The target is a STAS/SEC14 domain-containing protein from Moorena, possibly a single domain of it.

Target sequence: MENLKVEAQLSYDQLLRAVEQLSLSELEKVGAYIISLQAQRKAPSLSSDQARLLITINQGVPADIQNRYDELIQKRKMETLTAEQYKELLALSDQVETIEAKRVEAMAELARLRQISLSTLMADLDIHLPGNV

Starting minibinder sequence: SLADLFRRRRRRMRRRGRGEDPAAEFAEFAREIKPAYKKEFGVDDPEDARLVAKLLMYIIAPNDDSEDFLEFVRSA

Modelled complex:
């Protein structure tokens, strides 16, 4: 399947002339889109920042990294790690801990932007601490 | 910053052996987090600061060989 993107520069006058050629139905669709675009621009950066924070919070640690990390943690608890597995665990630990700390910071920032407590934010997002409900 | 405090605590926890008092470790970290959390995020809520400290300590608990420390962090 092919999608062609054509980028062209239009003068304001050329745009107006193109709009004048639209059918009534097309004018109604373009008008609705313009209203939507105006609303988006009037409340622009905060909504975009919150979207980025939500992505960070929801993505977390990639599943393959998390699974391998959990496996090696179990092997350490059972004292069956090899020297090579210990080296691997150290590298995975750095990755997992960095991502999870950034997730905590993103939650705190989102709570600040929404002007709610961190505990309220976690409840809203269905995020639970072990041992707390 | 919270990131700096987390990295410092993580380094300290990696140097400590078994038998460390997890309640003392958490209390010290929570005391450090509260002013940094207020400064960085403008929140003067001690329960939120405690929650942040718990979340950050939980991140490093799986690498601690101490069963008592892991249980404390999960229950605190």
């Amino acid at each position: 399947m092919e999608n062609l993107k054509v980028e062209a520069q239009l003068s304001y006058d050329q745009l107006l002339r193109a709009v004048e050629q639209l059918s009534l139905s097309e004018l109604e669709k373009v008008g609705a889109y313009i209203i939507s675009l105006q609303a988006q621009r009037k409340a622009p950066s905060l909504s975009s920042d919150q979207a980025r924070l939500l992505i960070t919070i929801n993505q977390g640690v990639p599943a393959d990294i998390q699974n391998r990390y959990d496996e090696l943690i179990q092997k350490r608890k059972m004292e069956t790690l090899t020297a090579e597995q210990y080296k691997e665990l150290l590298a995975l630990s750095d990755q997992v801990e960095t991502i999870e700390a950034k997730r905590v910071e993103a939650m705190a920032e989102l709570a600040r932007l929404r002007q709610i407590s961190l505990s309220t934010l976690m409840a809203d997002l269905d995020i639970h601490l072990p041992g707390n409900v | 910053s919270l990131a700096d405090l987390f990295r410092r605590r993580r380094r300290r926890m990696r140097r400590r052996g078994r038998g460390e008092d997890p309640a003392a470790e958490f209390a010290e970290f929570a005391r450090e987090i509260k002013p940094a959390y207020k400064k960085e995020f403008g929140v003067d809520d001690p329960e939120d600061a405690r929650l942040v400290a718990k979340l950050l300590m939980y991140i490093i608990a799986p690498n601690d060989d101490s069963e008592d420390f892991l249980e404390f962090v999960r229950s605190a």

All structures and binding effects here are a model's best guesses, computed rather than measured.

## Variant 1

Binder Asp48 to Glu came with Leu70 to Arg. Asp48, on helix 3, lay against target Ser117 and Leu118 and hydrogen-bonded to the Leu118 backbone; Leu70, on helix 4, had no steady contact.

With these changes, predicted binding appeared enhanced, and the variant became the incumbent. Glu48 kept the old contacts and added hydrogen bonds to target Ser119, while Arg70 sat near the like-charged target Lys77. The longer acid's reach is a plausible explanation, though neither change was tested alone.

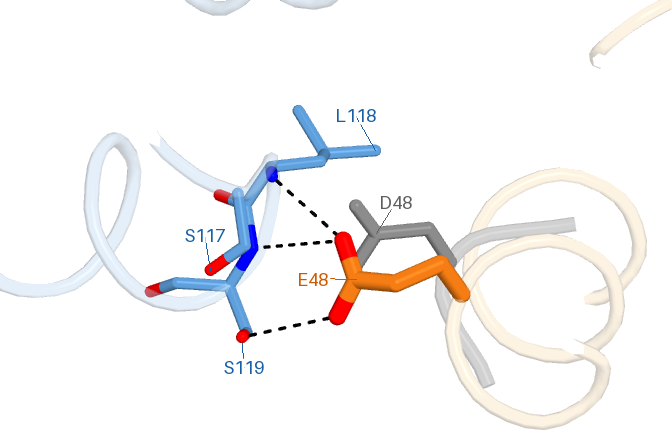
Asp48 to Glu beside target Ser117, Leu118 and Ser119, with the old side chain gray, the new one orange and target residues blue. The close-ups each come from a single predicted structure, whose polar contacts are dashed; the text goes by what most predictions agree on, which may be fewer bonds.

## Variant 2

Binder Glu48 to Arg was paired with Leu51 to Phe. Glu48 hydrogen-bonded to target Leu118 and Ser119; Leu51, a turn along, touched those residues plus Met122 and Leu129.

Binding was expected to fall sharply relative to the incumbent. No reliable pose emerged, so charge reversal and added bulk both remained suspects.

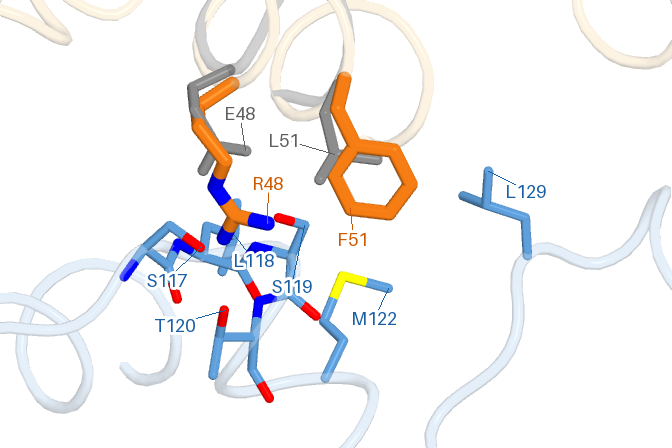
Glu48 to Arg and Leu51 to Phe, overlaid on the incumbent's pose near target Leu118, Ser119 and Met122.

## Variant 3

The changes were binder Asn63 to Gly and Arg70 to Thr. Asn63, in the loop after helix 3, touched target Ile73 and hydrogen-bonded to Arg76 and Ser93. Arg70 lay near target Lys77.

The modelled complex showed impaired binding. Gly63 only grazed the target, and Thr70 made no lasting contact. Losing the asparagine's hydrogen bonds probably outweighed any relief of repulsion at position 70.

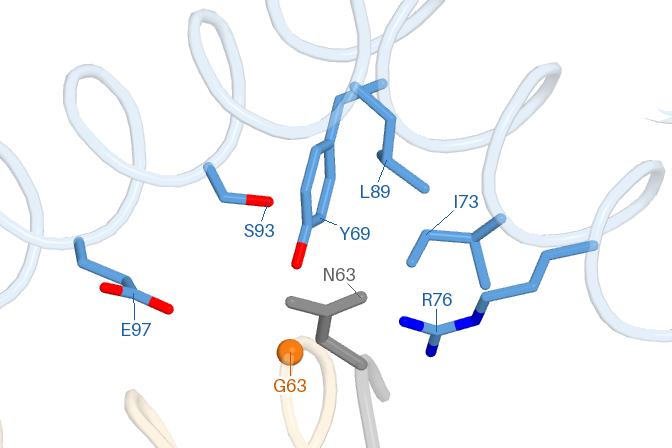
Asn63 to Gly near target Ile73, Arg76 and Ser93.

## Variant 4

Binder Tyr37 to His accompanied Tyr58 to Leu. Tyr37, on helix 2, brushed target Ala108 and Leu118. Tyr58, on helix 3, rested on target Pro130 and hydrogen-bonded to the Gly131 backbone.

The computed binding call was a large loss, with no dependable pose. Aromatic rings stack well against proline, which leucine may have failed to replace, but His37 could also have been responsible.

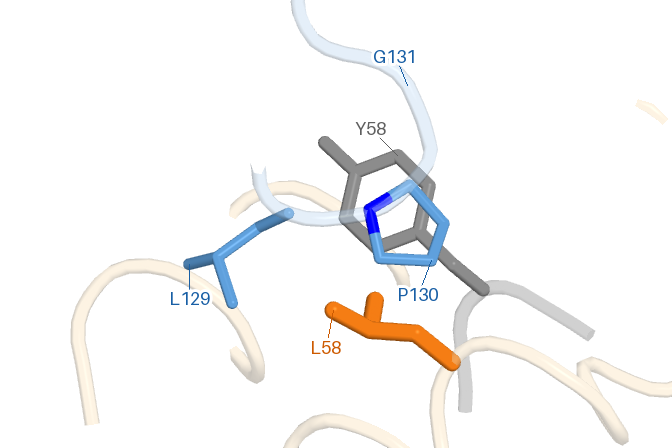
Tyr58 to Leu beside target Leu129, Pro130 and Gly131.

## Variant 5

Binder Tyr58 to Phe kept the ring that lay on target Pro130 but removed the hydroxyl available to bond with Gly131.

Predicted binding appeared essentially unaffected, and the incumbent stayed. Phe58 still covered target Pro130 without the hydrogen bond, suggesting that the hydroxyl was dispensable.

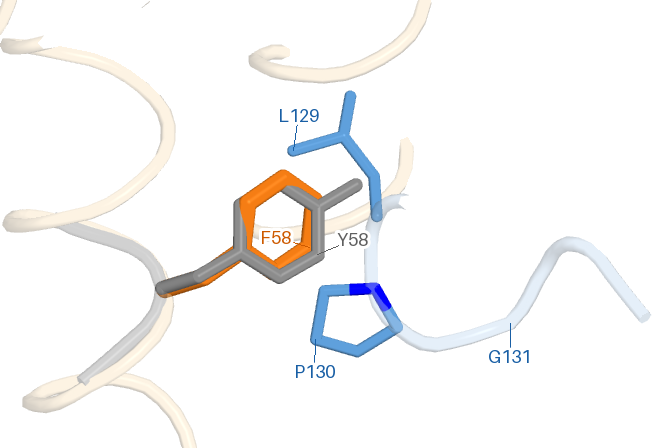
Tyr58 to Phe beside target Pro130 and Gly131.

## Variant 6

Binder Glu48 to Arg, now alone, replaced the acid bonded to target Leu118 and Ser119.

Binding was expected to drop far below the incumbent's, and the model found no convincing pose. These target residues begin a helix, where exposed backbone NH groups and the helix dipole favor a negative hydrogen-bond acceptor. Arginine presumably offered the opposite of what this site needed.

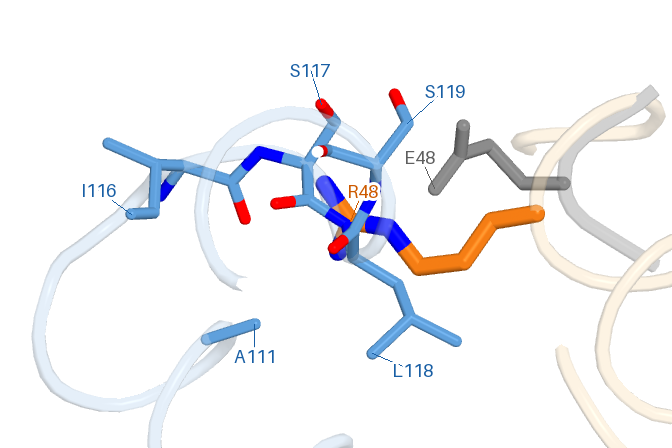
Glu48 to Arg, overlaid on the incumbent's pose at target Ser117, Leu118 and Ser119.

## Variant 7

Binder Ile59 to Leu altered a helix 3 side chain nestled against target Glu97, Glu100 and Ala101.

The complex showed severely impaired binding in the prediction. Leu59 retained target Glu100 and Ala101 but lost Glu97, and binder Asn63 lost its Ile73 contact and a hydrogen bond to Arg76. Since the two isomers differ in branching, this spot probably selects for shape as well as hydrophobicity.

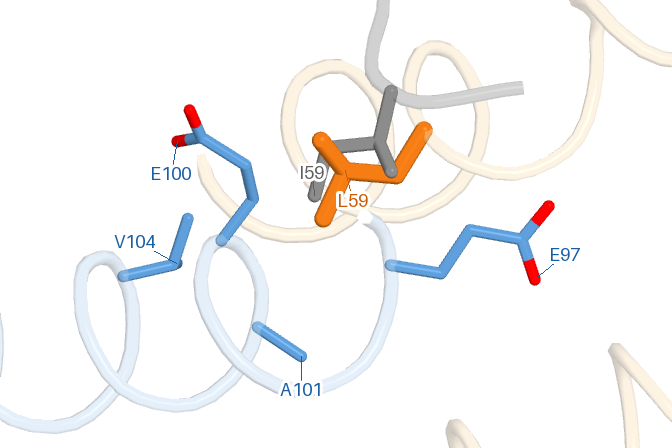
Ile59 to Leu among target Glu97, Glu100, Ala101 and Val104.

## Variant 8

Binder Arg14 to Lys was combined with Glu48 to His. Arg14, on helix 1, formed a salt bridge with target Glu97, while Glu48 capped the target helix at Leu118.

The predicted call was a heavy loss, without a trustworthy pose. Lysine preserved the charge whereas histidine did not, making position 48 the likelier, though unproven, cause.

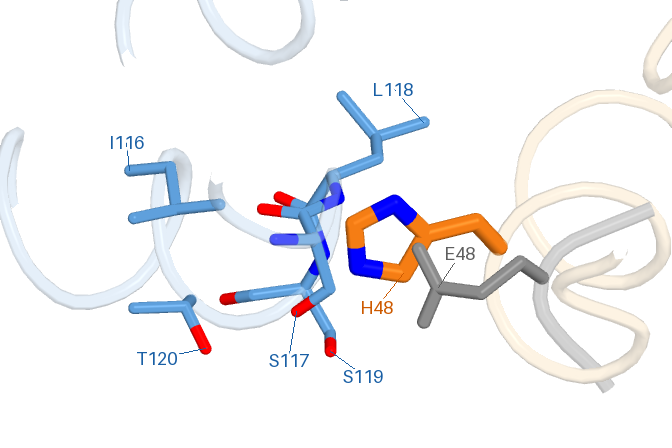
Glu48 to His, overlaid on the incumbent's pose near target Ser117, Leu118 and Ser119.

## Variant 9

Binder Glu48 to Leu put a hydrocarbon where the carboxylate had met target Leu118 and Ser119.

Modelled binding appeared greatly diminished, and no pose was well supported. Leucine brings no positive charge, so simply losing the acid's hydrogen bonds seemed enough to undo the interface.

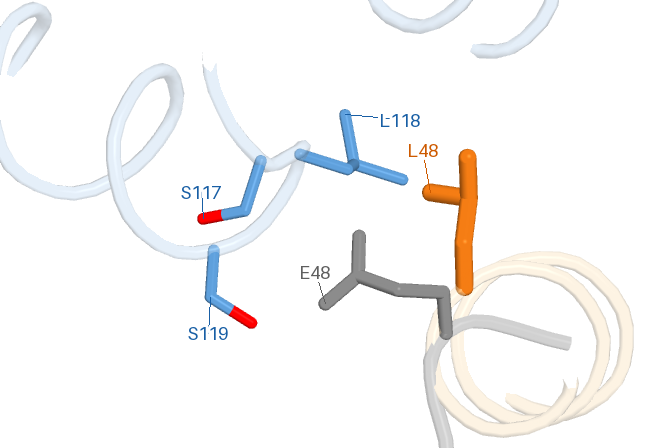
Glu48 to Leu beside target Ser117, Leu118 and Ser119.

## Variant 10

Binder Glu48 to Lys came with Leu55 to Glu. Glu48 held the start of the target helix, and Leu55, midway along binder helix 3, sat among target Val104, Met122 and Leu129.

Binding was expected to decrease steeply, with no credible pose. Either change could explain this: one removed the capping acid, and the other put a charge into a hydrophobic patch.

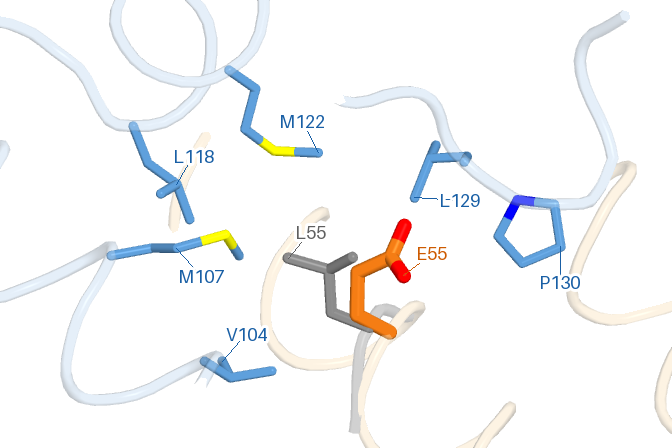
Leu55 to Glu, overlaid on the incumbent's pose among target Val104, Met122 and Leu129.

## Variant 11

Binder Pro62 to Arg changed the end of helix 3, where proline only skimmed target Tyr69 and Ile73.

The modelled complex showed improved binding, and this became the incumbent. Arg62 formed a salt bridge with target Glu100, and binder Asn63 gained a hydrogen bond to Tyr69, although Glu48 lost its bonds to Ser119. The gain probably came from pairing an underused position with a nearby acid.

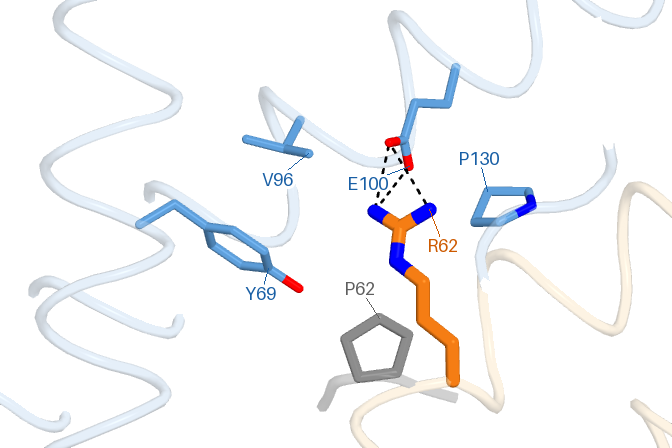
Pro62 to Arg near target Tyr69, Val96 and Glu100.

## Variant 12

Binder Phe6 to Tyr added a hydroxyl to a helix 1 ring lying against target Glu97 and Ala101.

The computed call was a loss. Tyr6 kept those contacts and hydrogen-bonded to target Glu97, but binder Arg10 lost its salt bridge to Asp94 and Asn63 left Ile73. The new bond may have come at the expense of better neighboring interactions.

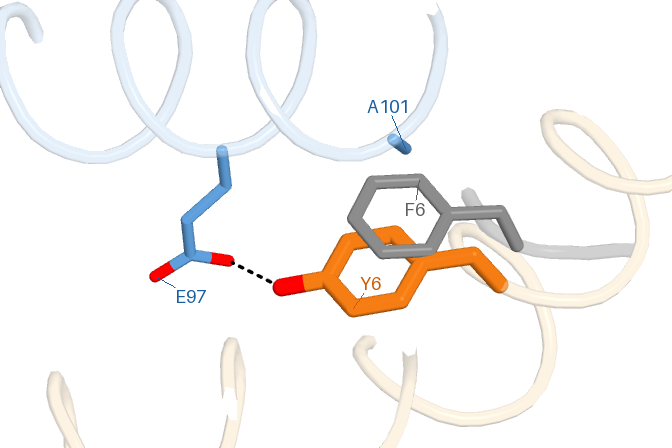
Phe6 to Tyr beside target Glu97 and Ala101.

## Variant 13

Binder Arg10 to Ala was paired with Leu55 to Tyr. Arg10, on helix 1, bridged to target Asp94 and Glu97; Leu55 contacted target Val104, Met122 and Leu129.

Predicted binding appeared much diminished. Ala10 scarcely reached target Glu97. Tyr55 kept leucine's partners, added target Met107 and Pro130, and hydrogen-bonded to Arg103. The missing salt bridges, crowding by the larger ring, or both could have been to blame.

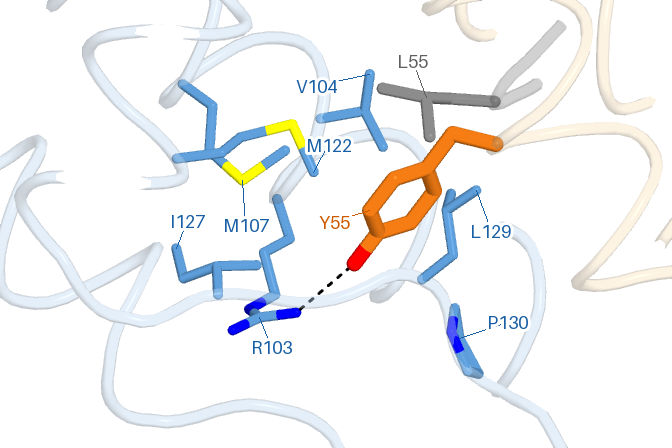
Leu55 to Tyr among target Arg103, Val104, Met107, Met122 and Leu129.

## Variant 14

Binder Arg62 to Lys swapped the base paired with target Glu100.

Binding was expected to stay about level with the incumbent, which was retained. Lys62 made the same salt bridge, suggesting that a long, positive side chain was what mattered.

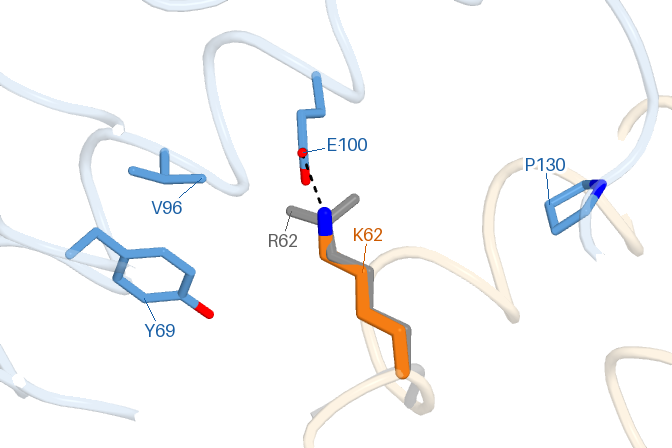
Arg62 to Lys near target Val96 and Glu100.

## Variant 15

Binder Arg14 to Tyr accompanied Glu48 to Leu, replacing the residues that bridged to target Glu97 and bonded to the Leu118 backbone, respectively.

The prediction showed badly impaired binding and no settled pose. Leu48 had already done this alone, so little could be inferred about Tyr14.

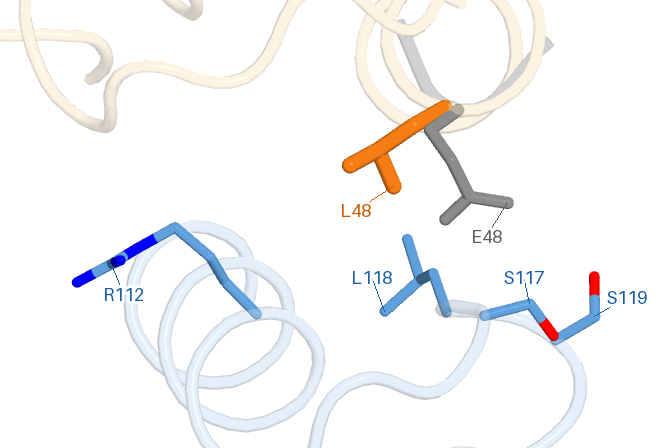
Glu48 to Leu near target Arg112, Ser117, Leu118 and Ser119.

## Variant 16

Binder Asp65 to Gly came with Arg74 to Phe. Asp65, in a loop, formed a salt bridge with target Arg76; Arg74, on helix 4, made glancing contact with target Gly131 and Asn132.

The predicted call was a loss. Gly65 had no steady partner, while Phe74 settled against target Pro130 and Gly131. That packing possibly failed to repay the lost salt bridge and a floppier loop, though the changes were not separated.

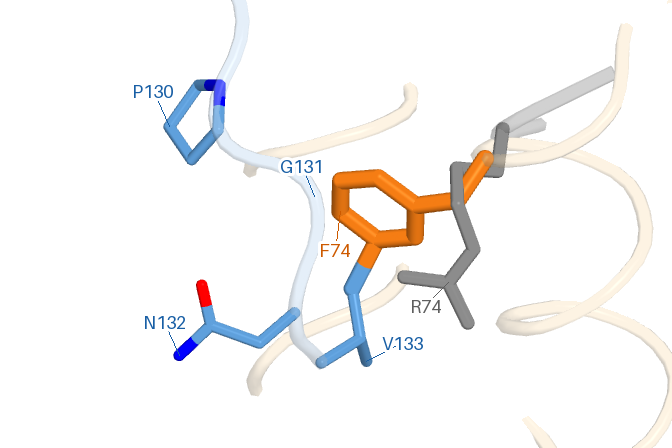
Arg74 to Phe beside target Pro130, Gly131 and Asn132.

## The final design and what the target wants

Variant 11 was the best overall, carrying Asp48 to Glu, Pro62 to Arg and Leu70 to Arg. Its interface was modelled confidently, and its predicted binding was far better than the starting design's.

Final sequence: SLADLFRRRRRRMRRRGRGEDPAAEFAEFAREIKPAYKKEFGVDDPEEARLVAKLLMYIIARNDDSEDFREFVRSA

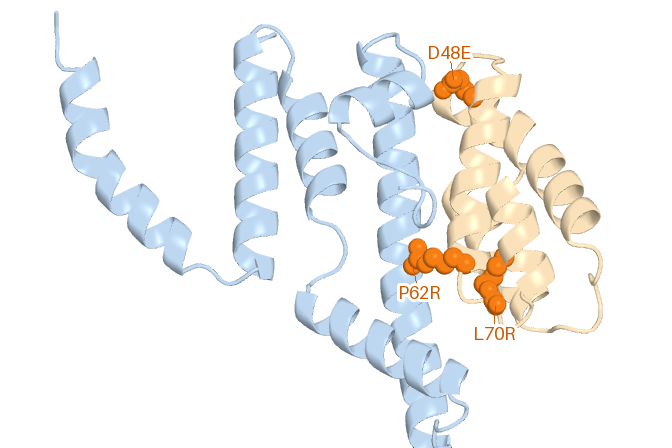
The final complex, with the target pale blue, the binder pale orange and side chains that differ from the start as orange spheres.

The predictions favored a binder built around helix 3. Position 48 needed an acid to cap the target helix at Leu118, and every non-acidic replacement came with a large predicted loss. Ile59 was preferred even over leucine. Position 58 accepted Tyr or Phe against target Pro130, and position 62 accepted Arg or Lys opposite target Glu100.

Less certainly, because they were only changed in pairs, the predictions favored keeping binder Leu51 and Leu55 on the hydrophobic patch around target Met122, Arg10 and Arg14 facing the acidic Asp94 and Glu97 patch, and Asn63 and Asp65 beside target Arg76.

They argued against a hydroxyl on binder Phe6, charge or extra bulk at position 55, and trading established salt bridges for new packing.